# Editing a minibinder against carbon monoxide dehydrogenase subunit G

The target is carbon monoxide dehydrogenase subunit G from Klenkia, possibly a single domain of it: MPDTYTVTREVLVAAPPAAVHELLVDFRRWREWSPFEDLDPGMQRRYEGSDVGSTYAWSGSTKAGTGRMELVVADPDRVVVHQQNHKPFRTTSTTTFTLVPVDGATRVTWSGSGTQTGLLRLVGRVVPMEKVLGPVFEKGLARLRERAEGRRS

The binder starts as a 65-residue design with three helices: MSEKEELLLMIESTMSKIAKAAGIKASIKDVVEPYIGLAVDEMTVEEAKKYLKAFRKELKKAEAQ

Computed backbone of the complex, before any changes:
């Protein structure tokens, strides 16, 4: 039986939801904020399409691996991405961002969920996915805030 | 080498033995390096010791098979 995980972090951004939204729905812009994009800066990246149905495929070193994302929801208050990793392990996950207006600012939530099987199941029972992903999500949300607020444009 | 780095190497070694004992075909470096490595900056020495102990317990289970 696979084990499931859900990891959630949030940040308050001093900008309207649209400013955050544009950084999320364009995979080309993920390099501006996501720490995952820094794992292999020189890796091959392929982007296809725009808006819902757009895809992003990468092929890098062992650290970055090989995988694919698809933008499946791009509502003003909710962005959902499906991800498939092919190497080193075949895994799937779902990423959800929510964008809630709060007194002229935006509360942004980043939630990642998926399943772990095989050796990853064992590893995840000893070192929870929360410990692995939580700090990365916090760092990414802080960078996302800076970009949306225009501080480091 | 820091104490955390030594503990991570011990964790990798222990997991490699678990995989071998369980017949799991996996590159332990590919699992441990990205998974544990992402967590290392936030992991305390006490947490790393706890994880190593837990992996050694799993190894004992795998070897008893």
């Amino acid at each position: 039986m696979p084990d499931t995980y859900t990891v959630t972090r949030e940040v308050l951004v001093a900008a309207p939801p649209a400013a955050v939204h544009e950084l999320l729905v364009d995979f080309r812009r993920w390099r501006e904020w996501s720490p995952f994009e820094d794992l292999d800066p020189g890796m091959q990246r392929r982007y296809e399409g725009s808006d819902v149905g757009s895809t992003y495929a990468w092929s890098g070193s062992t650290k970055a691996g090989t995988g694919r994302m698809e933008l499946v929801v791009a509502d003003p208050d909710r962005v959902v991405v499906h991800q498939q990793n092919h190497k080193p392990f075949r895994t799937t996950s779902t990423t959800t961002f929510t964008l809630v207006p709060v007194d002229g600012a935006t509360r942004v939530t980043w939630s990642g969920s998926g399943t772990q099987t095989g050796l990853l199941r064992l590893v995840g029972r000893v070192v929870p996915m929360e410990k692995v992903l939580g700090p990365v999500f916090e760092k990414g949300l802080a960078r996302l805030r800076e970009r949306a607020e225009g501080r480091r444009s | 080498m820091s104490e955390k780095e030594e503990l991570l190497l011990m964790i990798e070694s222990t997991m490699s033995k678990i995989a071998k004992a369980a017949g799991i075909k996996a590159s332990i470096k590919d699992v441990v390096e990205p998974y544990i490595g992402l967590a290392v900056d936030e992991m305390t020495v006490e947490e790393a010791k706890k994880y190593l102990k837990a992996f050694r317990k799993e190894l004992k289970k795998a070897e008893a098979q």

The site on the target is a largely helical, hydrophobic stretch that includes Leu119, Leu122, Val123, Val126, Val127, Met129 and Val132. Beside it lie the target's Gln116, on a strand, and loops carrying Thr62, Lys63, Pro88 and Phe89.

All structures and binding effects here come from computation, not measurement. Each step edits the best design so far, called the template, and is compared with it.

## A39M

Binder Ala39, in helix 2, rests against target Val132. Should A39M bind worse than the template?

No, it should bind about as well, and the template stays. Methionine also reaches target Val127, but binder Ile18 loses target Leu122, so gain and loss may cancel.

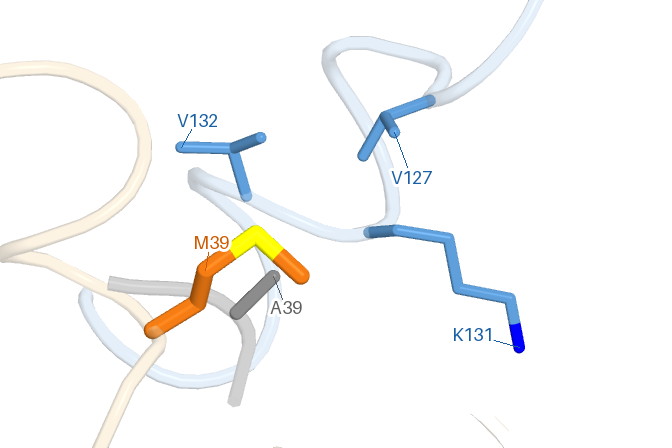
A39M near target Val127, Lys131 and Val132, with the old side chain gray, the new one orange and target residues blue. The close-ups each come from a single predicted structure, whose polar contacts are dashed; the text goes by what most predictions agree on, which may be fewer bonds.

## I18V and F55R

Binder Ile18, in helix 1, touches target Leu122, while Phe55, in helix 3, covers target Val123, Val126 and Val127. Which way does binding move with I18V and F55R?

Downward, by prediction, so neither is kept. No reliable pose emerges. A charged arginine plausibly suits the valine patch poorly, but the shorter residue at 18 may share the blame.

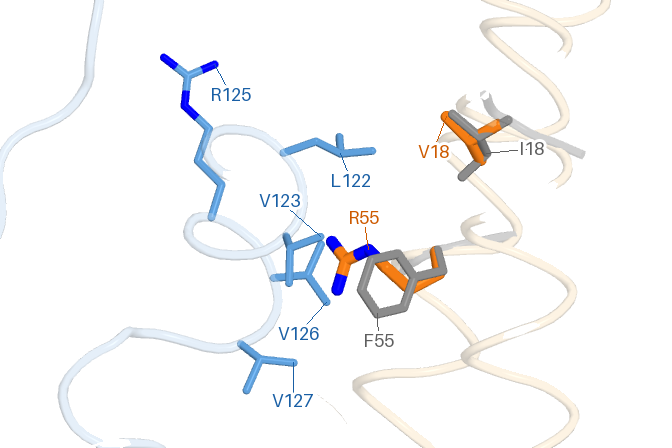
F55R and I18V, overlaid on the template's pose, near target Leu122, Val123, Val126 and Val127.

## D30N and L38M

In binder helix 2, Asp30 meets target Thr62 and Pro88, and Leu38 meets target Val132. Do D30N and L38M improve affinity?

No, predicted affinity drops sharply, and both are discarded. One edit removes a charge and the other makes a branched side chain flexible, but without a dependable pose the contacts cannot explain the loss.

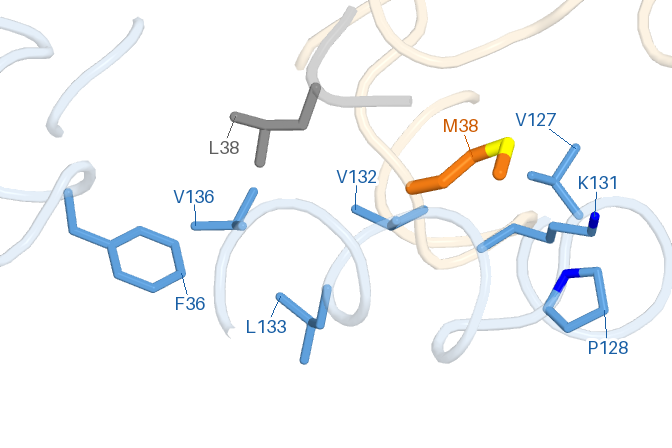
L38M, overlaid on the template's pose, near target Phe36, Val127, Lys131 and Val132.

## I18V and Y51F

Binder Ile18 contacts target Leu122, and Tyr51, in helix 3, lies on target Val126 and Val127. Is binding increased, decreased or unchanged by I18V with Y51F?

Predicted binding is decreased, and the template stands. The variant cannot be placed with confidence, and this step does not separate the lost methyl group from the lost hydroxyl.

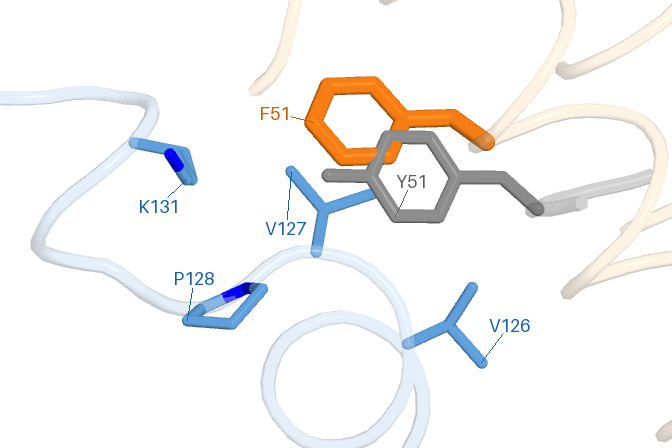
Y51F beside target Val126, Val127, Pro128 and Lys131.

## A26K and I36M

Binder Ala26, in a loop, touches target Phe89, and Ile36, in helix 2, touches target Val127. What do A26K and I36M mean for target engagement?

Little change is predicted, and neither is carried forward. Both new residues keep the old partners, perhaps because their flexible chains adapt to the available room.

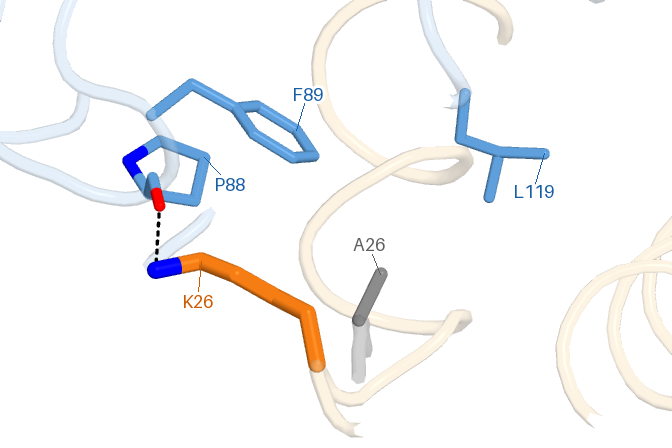
A26K near target Pro88, Phe89 and Leu119.

## Y51F

Binder Tyr51 lies against target Val126 and Val127. With Y51F alone, does the binder hold on as well as before?

No, it is predicted to hold less well, so tyrosine stays. Removing the hydroxyl is enough to hurt this template, though the pose is too uncertain to show why.

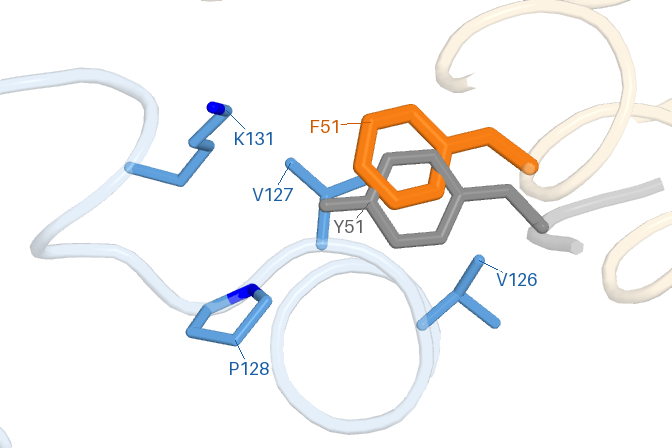
Y51F with target Val126, Val127, Pro128 and Lys131.

## M15I

Binder Met15, in helix 1, sits against target Leu119 and Val123. Should M15I bind worse than the template?

No, it is expected to bind better, and M15I enters the template. Isoleucine keeps both partners, while binder Ile36 gains target Val123 and binder Asp41 forms a salt bridge with target Lys63. The compact, branched side chain may let the helices settle more snugly.

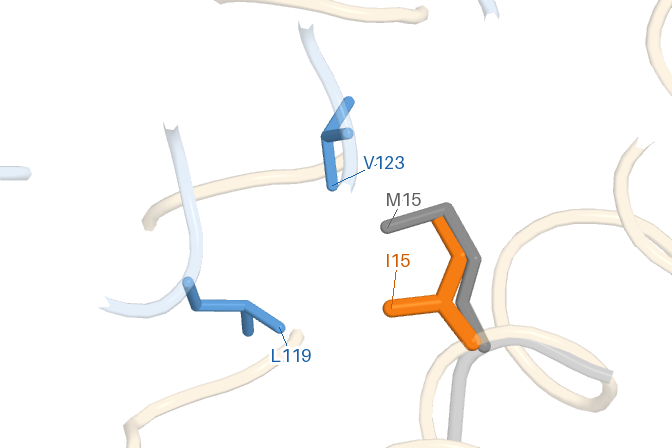
M15I against target Leu119 and Val123.

## A54L

Binder Ala54, in helix 3, only grazes target Val126. In which direction does A54L move binding?

Steeply downward, by prediction, and alanine stays. There is no trustworthy pose, but a likely reading is that leucine needs more room than this position offers.

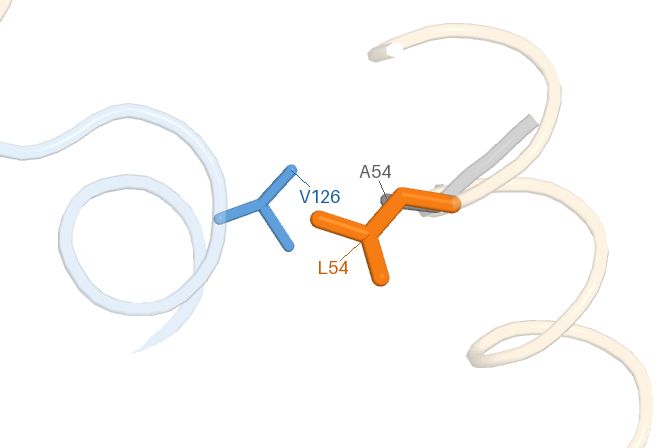
A54L, overlaid on the template's pose, beside target Val126.

## P34S

Binder Pro34, within helix 2, leans on target Pro88. Does P34S improve affinity?

Yes, predicted affinity improves greatly, and P34S joins the template. Serine just brushes target Thr62, Pro88 and Phe89. Binder Leu38 gains target Lys63 and binder Glu47 pairs with target Lys131, while binder Ile36 loses target Val127 and binder Asp41 loses its salt bridge. Since proline cannot donate a backbone hydrogen bond, the benefit may come from a less strained helix.

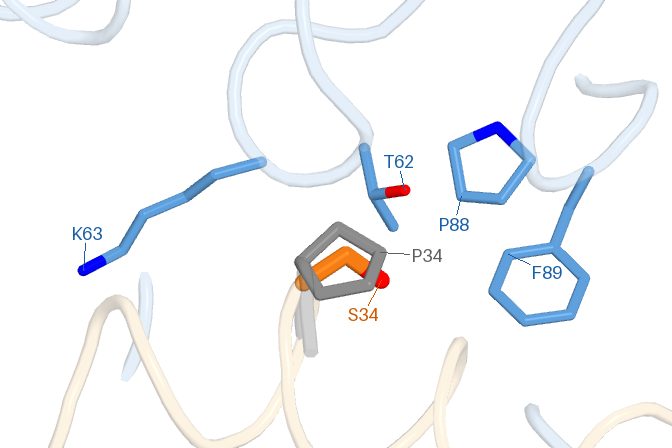
P34S near target Thr62, Lys63, Pro88 and Phe89.

## V31Y

Binder Val31, in helix 2, nestles among target Phe89, Leu119, Leu120 and Val123. What follows for engagement from V31Y?

Much weaker engagement is predicted, so valine stays. Tyrosine misses target Leu119, and binder Ala26 shifts from that residue to target Phe89. Binder Asp30 and Tyr35 lose target Pro88 and Gly124, respectively. The ring is probably too bulky for this hollow.

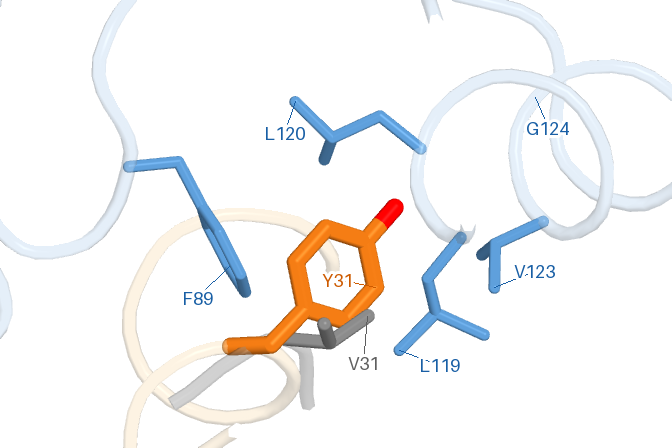
V31Y among target Phe89, Leu119, Leu120 and Val123.

## A26F

The binder's loop residue Ala26 now touches target Leu119. Does the A26F variant hold on as well?

No, its predicted hold is weaker, and the edit is dropped. Phenylalanine adds target Phe89, but binder Val31 loses target Leu119. A rigid ring may crowd its neighbor in a way that flexible lysine, on the earlier template, does not.

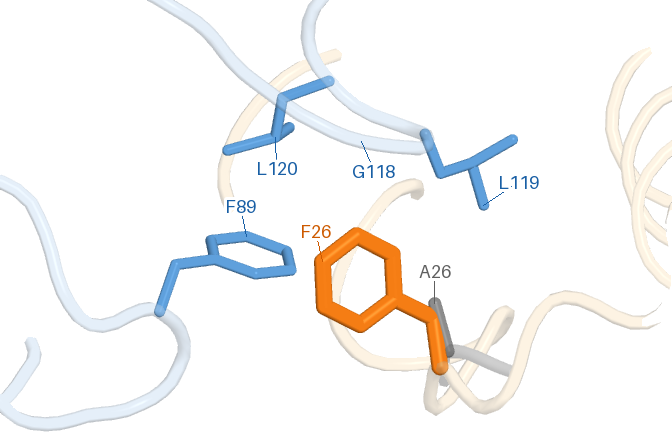
A26F near target Phe89, Gly118, Leu119 and Leu120.

## Y51F with Ile15 and Ser34 in place

Binder Tyr51 still contacts target Val126 and Val127. Should Y51F bind worse than this template?

No, predicted binding is about the same, and the template is unchanged. Phenylalanine keeps both valines and adds target Lys131. The same edit hurts the starting design, so the hydroxyl's value seems to depend on the rest of the interface.

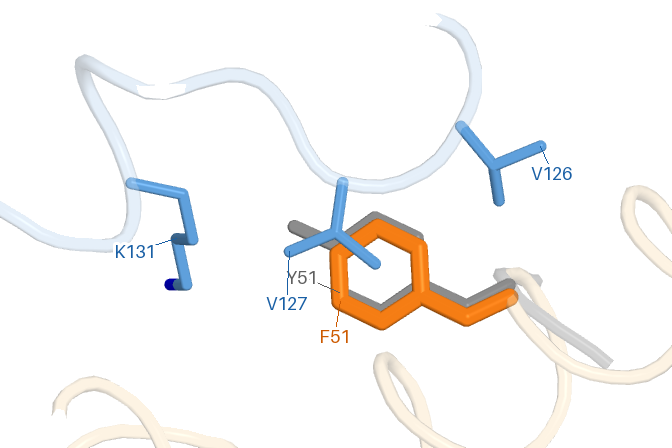
Y51F beside target Val126, Val127 and Lys131.

## L38F

Binder Leu38 touches target Leu39, Lys63 and Val132. Does L38F leave binding increased, decreased or unchanged?

Essentially unchanged in the prediction, so leucine stays. The ring adds target Phe36, possibly offset by binder Asp30 losing target Thr62 and binder Ala39 losing target Val132.

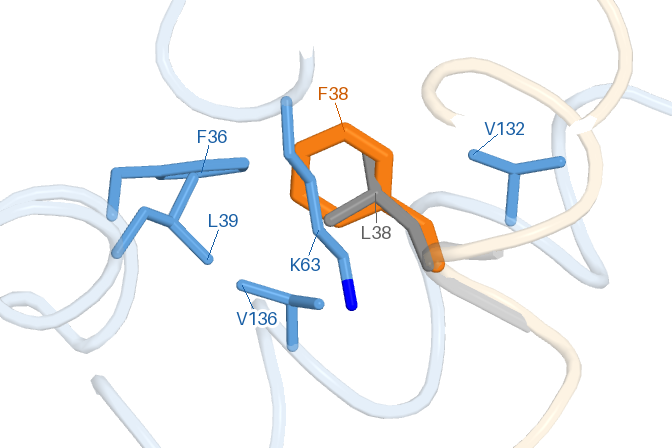
L38F near target Phe36, Leu39, Lys63 and Val132.

## Y35F

Binder Tyr35, in helix 2, lies among target Leu120, Val123, Gly124, Val127, Met129 and Val132. It hydrogen-bonds to target Gln116 and the backbone of Val127 and Met129. Which way does Y35F send binding?

Downward, as computed, and tyrosine is retained. Phenylalanine keeps the packing partners but none of the hydrogen bonds, which points to the hydroxyl as a polar anchor in a greasy site.

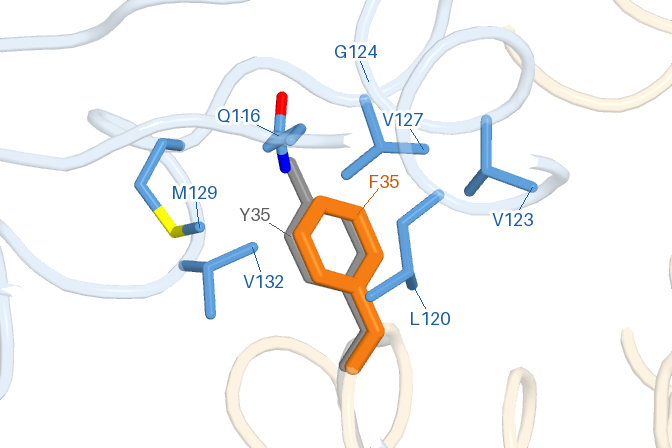
Y35F among target Gln116, Val123, Val127, Met129 and Val132.

## I15L and V31E

Binder Ile15 and Val31 both touch target Leu119 and Val123, and Val31 also meets target Phe89 and Leu120. Do I15L and V31E improve affinity?

No, modelled affinity falls a long way, and neither is kept. Leucine retains only target Val123, and glutamate only target Phe89. Binder Ala26, Asp30 and Leu38 also lose contacts, while binder Phe55 and Glu58 gain target Leu122. A charge in a hydrophobic hollow is a plausible cause, though neither edit is tested alone.

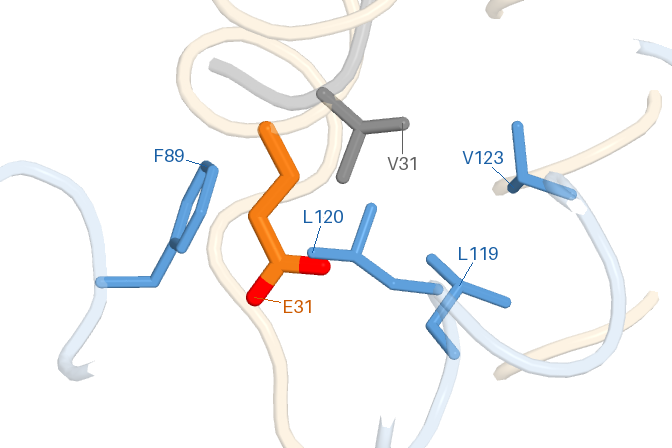
V31E near target Phe89, Leu119, Leu120 and Val123.

## Y35V and L38Y

Binder Tyr35 supplies hydrogen bonds and broad packing between target Gln116 and Val132, while binder Leu38 meets target Leu39, Lys63 and Val132. How do Y35V and L38Y affect engagement?

Far weaker engagement is expected, and both are rejected. Valine reaches only target Val123, the new tyrosine touches target Phe36 and Leu39, and binder Ala26 loses target Leu119. Losing both ring and hydroxyl at 35 probably matters, but L38Y may contribute.

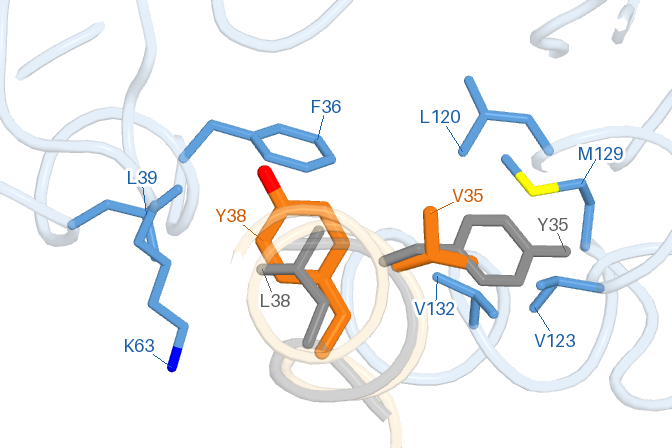
Y35V and L38Y near target Phe36, Leu39, Lys63, Val123 and Val132.

## I28A and A39I

In binder helix 2, Ile28 lightly brushes target Leu119 and Ala39 touches target Val132. With I28A and A39I, does the binder hold on as well as before?

Yes, it is predicted to hold even better, and both enter the template. Each position keeps its partner. Binder Ile24 gains target Gly118, while binder Ile36 and Glu42 lose target Val123 and Pro135, respectively. These contacts do not clearly explain the gain, and neither edit can be credited alone.

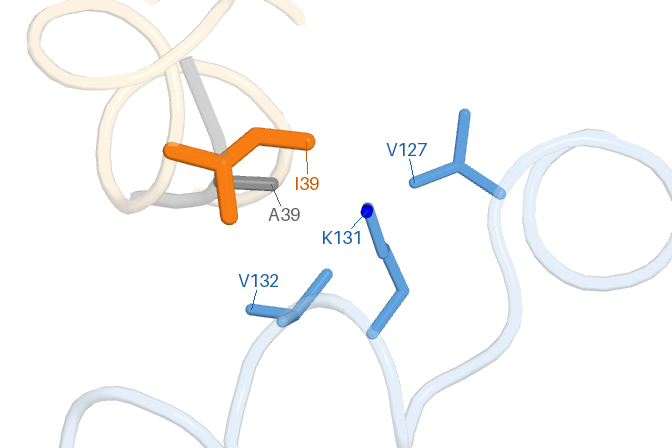
A39I beside target Val127, Lys131 and Val132.

## What does this target want from a binder?

The best design overall carries M15I, I28A, P34S and A39I, and is predicted to bind far better than the start: MSEKEELLLMIESTISKIAKAAGIKASAKDVVESYIGLIVDEMTVEEAKKYLKAFRKELKKAEAQ

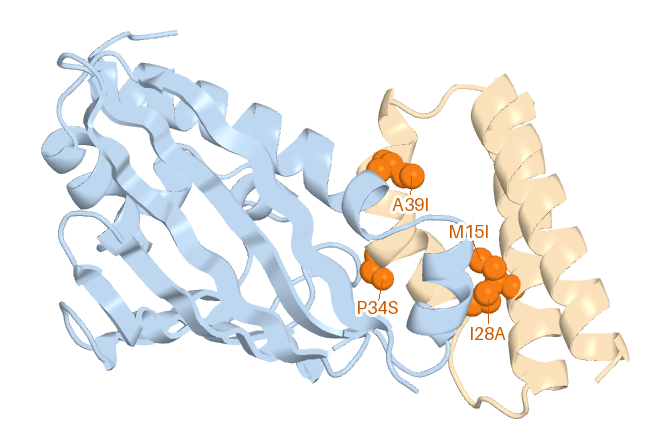
The final complex, with the target pale blue, the binder pale orange and side chains that differ from the start as orange spheres.

The predictions favor a hydrophobic face built around binder helix 2. Tyrosine at 35 packs into the site and hydrogen-bonds to target Gln116 and the nearby backbone. Compact, branched residues, valine at 31 and isoleucine at 15, suit target Leu119 and Val123. Serine is strongly preferred to proline at binder position 34, and alanine at 28 with isoleucine at 39 is favored as a pair. From helix 3, binder Tyr51 and Phe55 lay aromatic rings on the target's valines, while binder position 38 accepts leucine or phenylalanine.

The predictions argue against rings at binder positions 26 and 31, leucine at 54 and removing the hydroxyl at 35. Charges at 31 and 55 also look unfavorable, as does D30N with L38M, though that evidence comes only from paired edits.